# A nanobody against the Flavobacteriaceae abasic site processing protein

A tyrosine on a strand of the target marks this site, meeting the nanobody's CDR3 loop through both packing and backbone hydrogen bonds. The target is the abasic site processing protein from Flavobacteriaceae, and the site also takes in two helical stretches and a pair of loop aspartates. All structures and outcomes here are computed predictions, and none comes from an experiment.

Target sequence: MCFHISNWHEPAFWENKFKVSVSDERLRPLMSNPHYHLNGFSHPNVLVIPQEKSDVLAPGVWGIVPTDKNPDEILSYYKEALNYGSGLNAQSEKLFNHFIYRESVMTKRCIIPVDGFFEPHEHNKKKYPFYIKQKEGKGLALAGIYTVIGTYITFSILTKQATPLFEKIHNIKKRQPVILPPDHVKDWLSDSLNETGVKELVNLSYPEEQLDTYTISRDLFNPKIDSDIKTILDPVEYIELRTII

Starting nanobody: QVQLVESGGGLVQAGGSLKVSCAASGRTLDINAMAWFRQAPGKEREFVSGIDYFGDTKYADSVKGRFTISRDNTKNTVSLQMDSLKPEDTAVYYCAANSILGLIGSRESAYQYWGQGTQVTVSS

Predicted starting complex, target first:
């Protein structure tokens, strides 16, 4: 389950990479603050590229909310949905059956640009965070779906069954986010994509040789520590993991 | 990790004016909308006014035209100027904030950070 991302590039980087523009220039100063660690359970604002306006970066709240809710109910919905992960992830296997996802999957797909994401590895009942990034620091495009609540985009990151690489990293649930290869980002946002095409894109493998993965400080998972700092991304070696990873 | 601290409450005569302020500290990058709620003895807490990061405002009908909310984004403070005060304005005034960009909710459920409150008493 992907509940932790990093997003420390400023909006201009993503605008150039994806050929999009922020939807409102008042967002630029607000969304320029780097975030080395965003915990999804804080339901942060993240710039996303929505299918319905695929030429913009627009703010979305991380945590998909069903469309029968009012904006005043967004935060309380997350508390009610906590046992179900507060809408942070959507299992791609459920896209066409789940009552929230099926209403979004064909017309409300999005891209979540990230610098990287974090996954827990369990060893001897301890959790060790791995950081996953594009090898050259060029960022990743995560696939998502969204709803619109009043004027607010609320989104989930899609997950799927882990590849062998991610199975070793996230060894408990063996899930991974859907990472789109760069040449398929536009396909994911296309209004002409049909159900078969959605299923095919979700199941594409990202080139694993283009990923860099390494362990970092366990402070990432400590709620008493401010982990949204640049040094959280520093590699930390754990000798007890050498024979496994 | 956001702390909200209210100040400026006190005793004022009906028809008078008072200004309450709220300062945010900690992870202030997580703050988007700020609002005032109030709770009179024996009553439920009710929305008074809110302001988002961009300066857009919302007011409860009972205070419209008498109260003015303002915000300083560089100091992460919000203020409520209360004019033409009435005895029914007597309450504990609470500062609240949320992390949702542009959401000025009128219900408590729209806010995740709360201060301890400041007493405003309006005598006849």
């Amino acid at each position: 389950m992907c509940f932790h991302i990093s997003n420390w590039h400023e909006p201009a980087f993503w605008e150039n990479k994806f050929k999009v523009s922020v939807s409102d220039e008042r967002l630029r100063p607000l969304m320029s603050n780097p975030h080395y660690h965003l915990n999804g359970f804080s339901h942060p604002n993240v710039l996303v590229i929505p299918q319905e306006k695929s030429d913009v970066l627009a703010p979305g709240v991380w945590g998909i909310v069903p469309t029968d809710k009012n904006p005043d109910e967004i935060l309380s919905y997350y508390k009610e949905a906590l046992n179900y992960g507060s809408g942070l992830n959507a299992q791609s296997e459920k896209l066409f059956n789940h009552f929230i996802y099926r209403e979004s999957v064909m017309t409300k797909r999005c891209i979540i640009p990230v610098d990287g994401f974090f996954e827990p590895h369990e060893h001897n009942k301890k959790k060790y965070p791995f950081y996953i990034k594009q090898k050259e620091g060029k960022g990743l495009a995560l696939a998502g779906i969204y709803t619109v609540i009043g004027t607010y985009i609320t989104f989930s990151i899609l997950t799927k069954q882990a590849t062998p690489l991610f199975e070793k990293i996230h060894n408990i649930k063996k899930r991974q986010p859907v990472i789109l290869p760069p040449d398929h980002v536009k396909d994911w946002l296309s209004d002409s994509l049909n159900e078969t095409g959605v299923k095919e894109l979700v199941n594409l493998s990202y080139p694993e040789e283009q990923l860099d993965t390494y362990t970092i400080s366990r402070d990432l998972f400590n709620p008493k520590i401010d982990s949204d700092i640049k040094t959280i991304l520093d590699p930390v070696e754990y000798i007890e993991l050498r024979t496994i990873i | 990790q956001v702390q909200l601290v209210e100040s400026g409450g006190g005793l004022v005569q009906a028809g008078g004016s008072l200004k309450v302020s709220c300062a945010a500290s900690g992870r202030t990058l997580d703050i988007n909308a700020m609002a005032w709620f109030r709770q009179a003895p024996g009553k439920e807490r009710e929305f008074v006014s809110g302001i988002d990061y961009f300066g857009d405002t919302k007011y409860a009908d009972s205070v419209k035209g008498r109260f003015t909310i303002s915000r300083d984004n560089t100091k992460n403070t919000v203020s409520l100027q209360m004019d033409s005060l009435k005895p029914e304005d007597t309450a504990v005034y609470y500062c609240a904030a949320n992390s949702i960009l542009g959401l000025i909710g009128s219900r408590e459920s729209a806010y995740q950070y709360w201060g301890q409150g400041t007493q405003v008493t309006v005598s006849s």

Numbering runs sequentially along each chain and follows no antibody scheme. Each design is made from the best one so far, called the parent.

## The centre of the site

The first design has threonine in place of Ser99 and isoleucine in place of Leu101, both in CDR3. Both original residues form backbone hydrogen bonds to target Asn45, and Leu101 also rests against target Leu27, Leu30, Asn45 and Pro59. The pair appears to improve predicted binding, and this design becomes the parent.

The hydrogen bonds persist. Ile101 gives up target Pro59, while neighbouring binder Ile100 gains target Val61. The β-branched side chains may steady an extended backbone, though neither mutation can be credited alone.

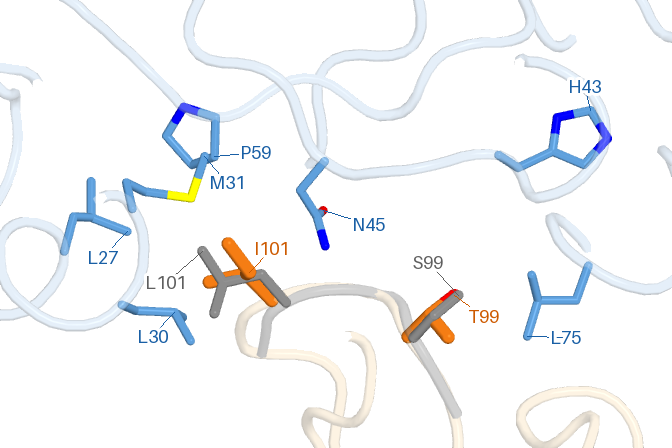
Threonine in place of Ser99 and isoleucine in place of Leu101 near target Leu27, Leu30, Asn45 and Pro59, with old side chains gray, new ones orange and target residues blue. These views use one predicted model apiece and draw its polar contacts as dashes; only those that persist from model to model count as bonds in the text.

In CDR1, the next design has glutamine in place of Asn32, which only grazes target Leu30. In the modelled complex this is an affinity-enhancing change, and it is carried forward. Gln32 brushes target Asn45 as well as Leu30. Its extra reach may help, but such light contacts hardly explain the gain.

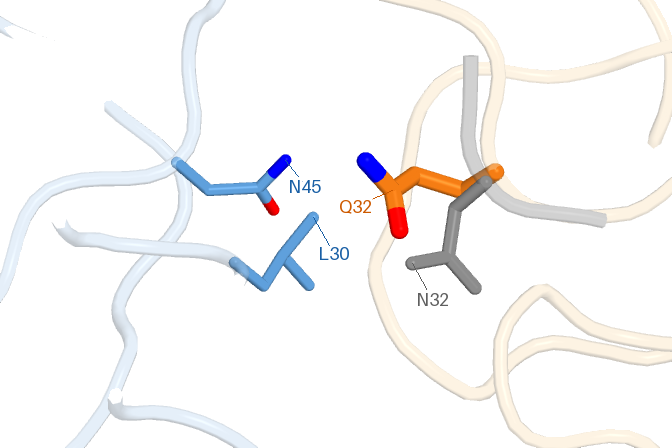
Glutamine in place of Asn32, with target Leu30 and Asn45.

## The two helical flanks

Glutamate in place of Ser109 alters a CDR3 residue that hydrogen-bonds to the backbone of target Asp72. The nanobody is predicted to bind about as well as before, so the parent stays. Glu109 hydrogen-bonds to target Ser76 but lies against target Glu73, where repulsion between like charges may cancel any benefit.

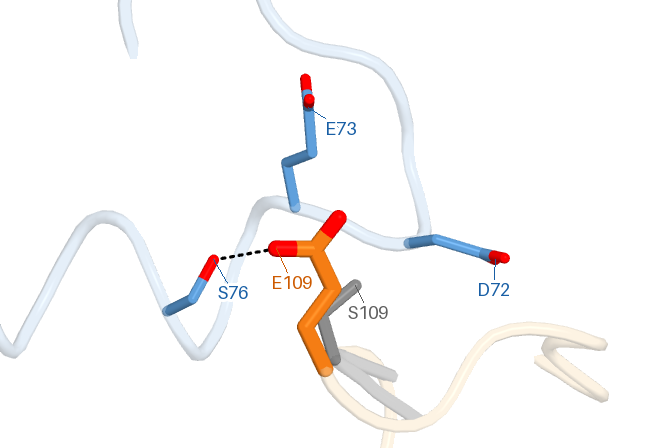
Glutamate in place of Ser109, with target Asp72, Glu73 and Ser76.

The next design combines aspartate in place of Tyr53, valine in place of Phe54 and leucine in place of Ile100. In the parent, both CDR2 rings lean on target Leu30, Phe54 also meets target Arg26, and Ile100 sits among target Val61, Ile74, Leu75 and Tyr152. Against the parent, this is predicted to be a far poorer binder, and it is dropped.

No reliable pose emerges, so there are no new contacts to interpret. Removing two rings while reshaping a central side chain plausibly costs too much hydrophobic packing.

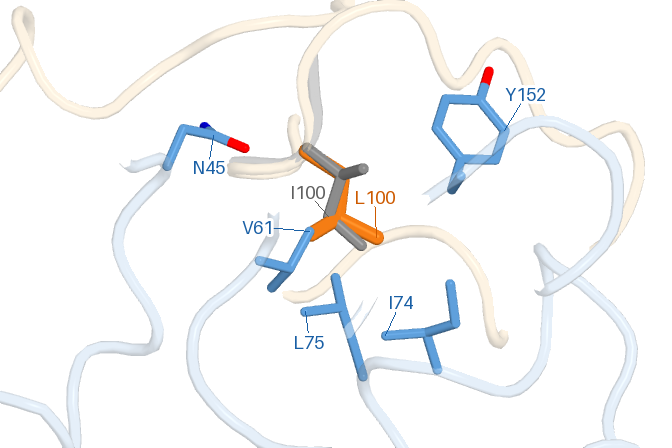
Leucine in place of Ile100, with target Val61, Ile74, Leu75 and Tyr152.

Lysine in place of Tyr53 comes with glutamate in place of Gly105. The tyrosine contacts target Leu30, and the CDR3 glycine scarcely reaches target Asp72. The computed binding call is a loss, and the parent stands.

Lys53 still meets Leu30, and Glu105 presses against Asp72. That aspartate gains a hydrogen bond from binder Ser109 but loses its backbone hydrogen bond with binder Arg107. Bringing two carboxylates together is a likely cost, although the missing ring could also matter.

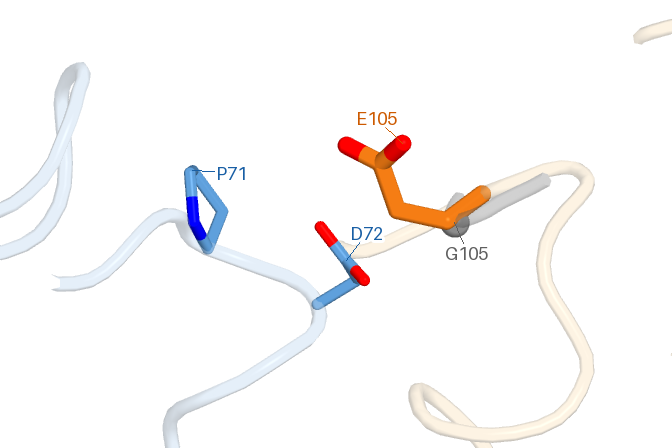
Glutamate in place of Gly105, with target Pro71 and Asp72.

Another design has leucine in place of Ile100, histidine in place of Gly105 and asparagine in place of Ser106. Ile100 occupies the hydrophobic patch beside target Tyr152, while the other two only skim target Asp72. The combination appears to impair predicted binding and is not kept.

Leu100 retains target Val61, Ile74 and Leu75 but loses Tyr152. His105 lies against Asp72, and Asn106 has no lasting contact. Backbone hydrogen bonds also rearrange: binder Ile101, Gly102 and Arg107 lose theirs to target Asn45, Tyr152 and Asp72 respectively, while binder Ile101 and Leu103 gain bonds to Tyr152. Either leucine's different branching or the loss of a flexible glycine could be reseating the loop.

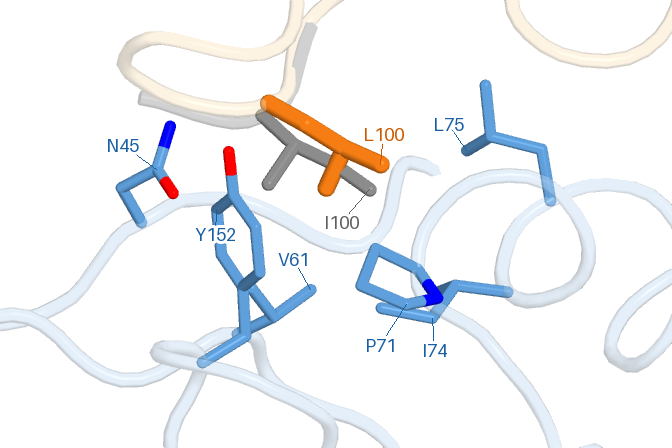
Leucine in place of Ile100, with target Asn45, Val61, Ile74, Leu75 and Tyr152.

## Around target Asp72

Glycine in place of Ala110 removes a methyl group from CDR3. The alanine nestles against target Asp72 and shares a backbone-to-backbone hydrogen bond with it. For the modelled complex this is an affinity-reducing change, so alanine stays.

Gly110 makes only glancing contact with target Asp72 and Leu75. Binder Arg107 also loses its hydrogen bond to Asp72, and binder Gln112 comes away from Leu75. The methyl group probably both fills space and restrains the surrounding loop.

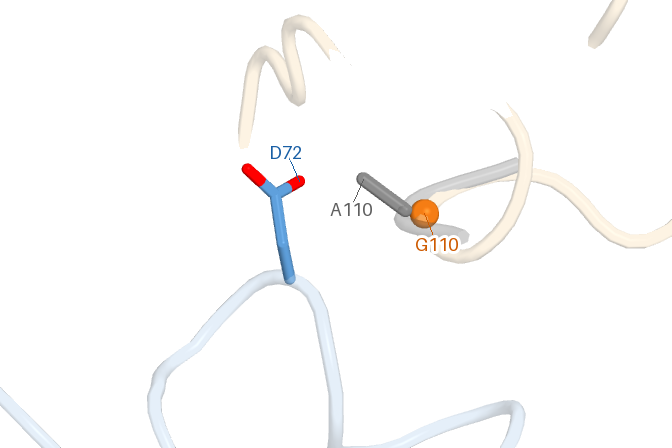
Glycine in place of Ala110, with target Asp72.

Leucine in place of Ser106 enlarges a CDR3 residue that touches target Asp72 only lightly in the parent. The mutation is expected to make little difference to binding, and the parent is retained. Leu106 has a backbone hydrogen bond to Asp72 but adds no packing, which suggests that its side chain contributes little.

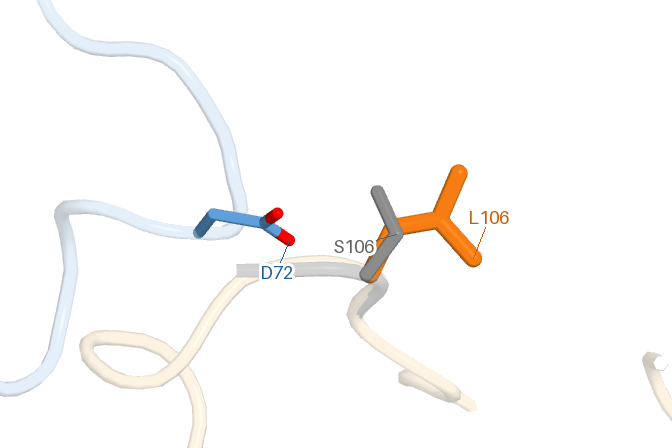
Leucine in place of Ser106, with target Asp72.

## The CDR2 rings and the contacts at target Tyr152

Tyrosine in place of Phe54 is paired with alanine in place of Gly102. The phenylalanine lies on target Arg26 and Leu30, and the glycine makes a backbone hydrogen bond to target Tyr152. The pair is predicted to leave the nanobody a poorer binder than the parent, and it is set aside.

Both new residues keep the old contacts, so these do not explain the result. An awkwardly placed hydroxyl or strain at a position suited to glycine could be responsible.

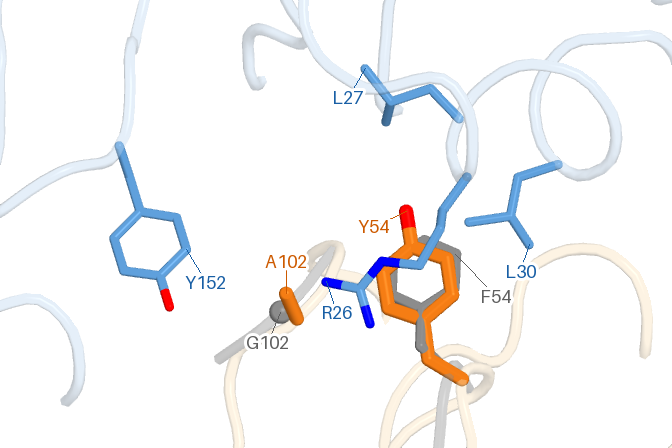
Tyrosine in place of Phe54 and alanine in place of Gly102, with target Arg26, Leu27, Leu30 and Tyr152.

The next design has alanine in place of Tyr53, phenylalanine in place of Leu103 and glutamine in place of Ser109. Tyr53 meets target Leu30, Leu103 covers target Pro71 and Tyr152, and Ser109 bonds to the backbone of target Asp72. The computed binding call is essentially no change, and the parent remains.

Ala53 still reaches Leu30, Phe103 adds Asp72 to the leucine's contacts, and Gln109 rests on Asp72 without the hydrogen bond. Binder Phe54 gains target Leu27, but binder Ile101 loses target Leu30, Gln112 loses target Leu75, and Arg107 loses its bond to target Asp72. These gains and losses may roughly balance.

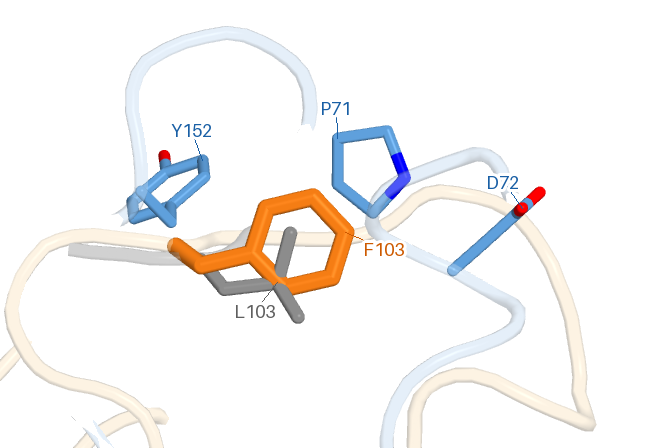
Phenylalanine in place of Leu103, with target Pro71, Asp72 and Tyr152.

## The acidic loop and the end of CDR3

Lysine in place of Leu29 comes with serine in place of Arg107 and asparagine in place of Gln112. Leu29, in CDR1, has no persistent target contact. Arg107 lies against target Asp72 with a backbone hydrogen bond, and Gln112 touches target Leu75. Together the mutations are predicted to make the nanobody bind better, and this design becomes the parent.

Lys29 settles against target His35 and forms a salt bridge with target Asp228, while Ser107 and Asn112 preserve their predecessors' contacts. Extra positive charge by the acidic loop is the most visible explanation, but no design tests it separately.

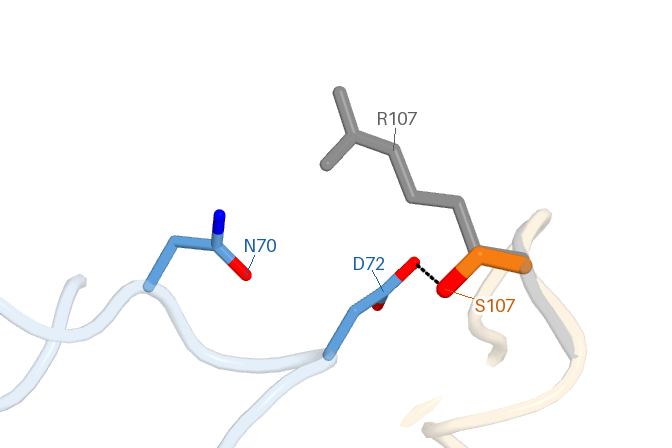
Serine in place of Arg107, with target Asn70 and Asp72.

From this parent comes a design with tyrosine in place of Arg27, valine in place of Gly102 and phenylalanine in place of Asn112. Binder Arg27 forms salt bridges with target Asp226 and Asp228, Gly102 bonds to target Tyr152, and Asn112 contacts target Leu75. The mutations appear to impair predicted binding severely and are discarded.

The nanobody cannot be placed with confidence, so the cause is uncertain. Tyrosine cannot replace arginine's charge, and valine may crowd the backbone's approach to Tyr152.

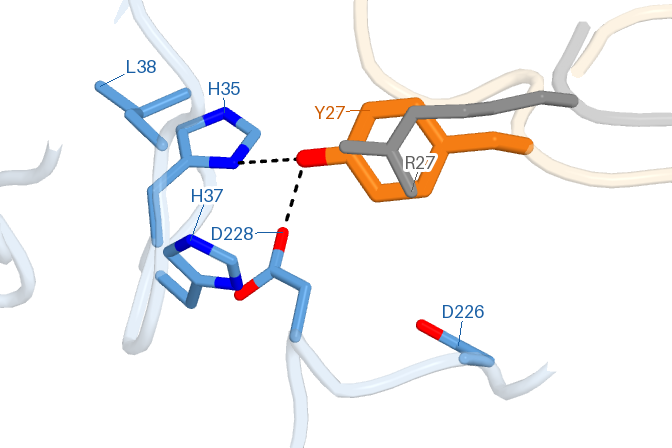
Tyrosine in place of Arg27, with target His35, Asp226 and Asp228.

## The hydrophobic patches around target Asn45

The next design carries tyrosine in place of Phe54, asparagine in place of Ile101 and alanine in place of Gly102. Phe54 contacts target Arg26 and Leu30, Ile101 fits against target Leu27, Leu30 and Asn45, and Gly102 bonds to target Tyr152. In the modelled complex this is a strongly affinity-reducing change, and the parent stays.

The pose shifts. Asn101 hydrogen-bonds to the backbone of target His43, Ala102 only brushes target Asn45 and Tyr152, and Tyr54 lies on target Arg26 and Leu27. Despite some new contacts elsewhere, binder Arg27 loses target Asp226, and Lys29 loses target His35 and Asp228. The other two mutations cost less on an earlier parent, so a polar side chain facing the target's leucines probably adds to the damage.

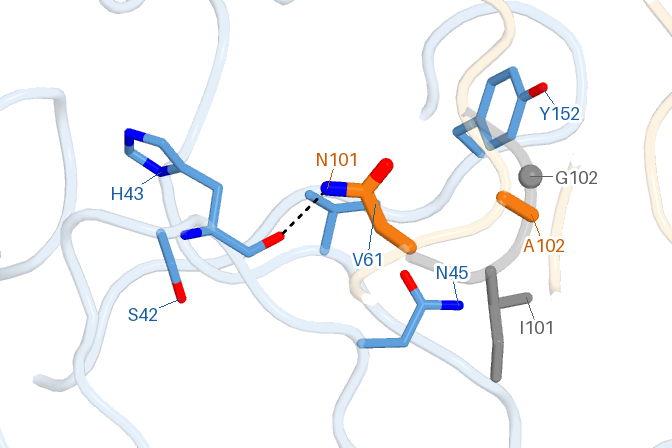
Asparagine in place of Ile101 and alanine in place of Gly102, with the old binder laid onto the new pose beside target His43, Asn45 and Tyr152.

Glutamate in place of Phe54 is tried with histidine in place of Ser107. The ring spans target Arg26 and Leu30, while the serine touches target Asp72 and makes a backbone hydrogen bond to it. Against the parent, the result is predicted to be a poorer binder, and it is not carried forward.

His107 keeps the serine's contacts, but Glu54 retains only Arg26, without forming a salt bridge. Binder Ser106 loses a backbone bond to target Asp72, while binder Lys29 adds packing against target Asp228. Lost hydrophobic cover over Leu30 is a plausible cause.

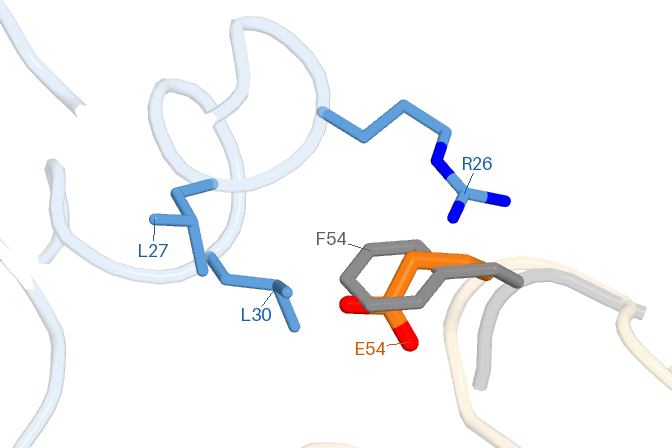
Glutamate in place of Phe54, with target Arg26, Leu27 and Leu30.

Asparagine in place of Ile100 is a single mutation at the residue surrounded by target Val61, Ile74, Leu75 and Tyr152. The computed binding call is a large loss, and isoleucine stays.

Asn100 leaves that patch, lying against target His43 and hydrogen-bonding to the backbone of target Ser42 and His43. Binder Phe54 loses target Leu30, and binder Ile101 and Ser106 lose their backbone bonds to target Asn45 and Asp72. The isoleucine seems to anchor the wider interface in a way that a polar amide of similar size cannot.

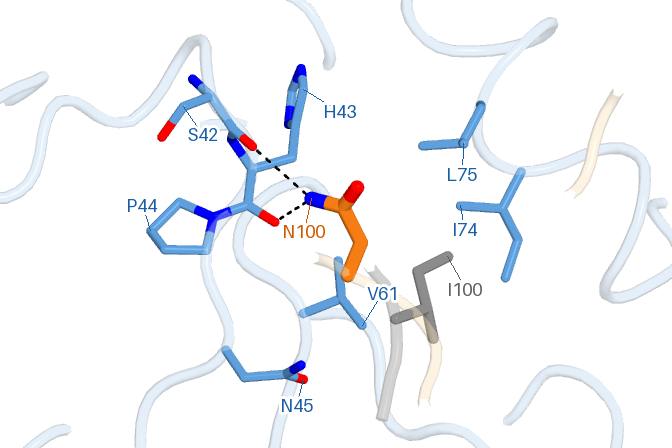
Asparagine in place of Ile100, with target Ser42, His43, Val61, Ile74 and Leu75.

## The whole interface

The best design overall has lysine in place of Leu29, glutamine in place of Asn32, threonine in place of Ser99, isoleucine in place of Leu101, serine in place of Arg107 and asparagine in place of Gln112. It is predicted to bind far better than the starting nanobody. Its interface is modelled with confidence and also includes a salt bridge from binder Asp56 to target Arg26.

Final nanobody: QVQLVESGGGLVQAGGSLKVSCAASGRTKDIQAMAWFRQAPGKEREFVSGIDYFGDTKYADSVKGRFTISRDNTKNTVSLQMDSLKPEDTAVYYCAANTIIGLIGSSESAYNYWGQGTQVTVSS

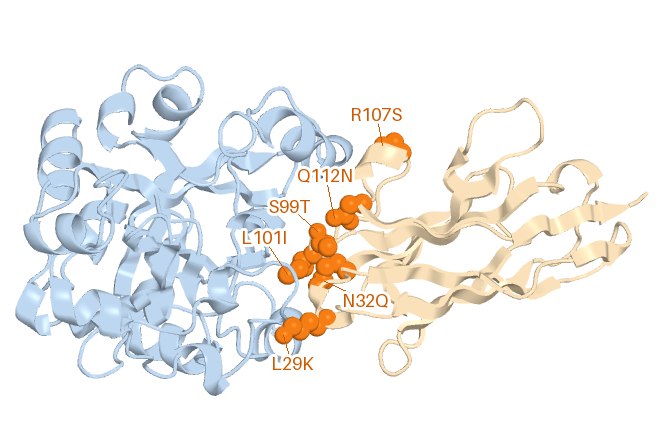
The whole final complex, with the target pale blue, the binder pale orange and side chains that differ from the start as orange spheres.

The predictions favor a hydrophobic CDR3 centre, with binder Ile100 against target Val61, Ile74, Leu75 and Tyr152, and binder Ile101 against target Leu27 and Leu30. Backbone hydrogen bonds to target Asn45, Tyr152 and Asp72 hold the loop, and alanine suits binder position 110 better than glycine. Glutamine is preferred to asparagine at binder position 32.

On the weaker evidence of combined mutations, they also favor positive side chains at binder positions 27 and 29 facing the loop aspartates, phenylalanine at 54, and glycine at 102 and 105. Binder positions 106 and 109 tolerate some variety, as 53 and 103 may. The main things to avoid are polar side chains on the hydrophobic patches, bulk at those two glycines, and added negative charge beside target Asp72.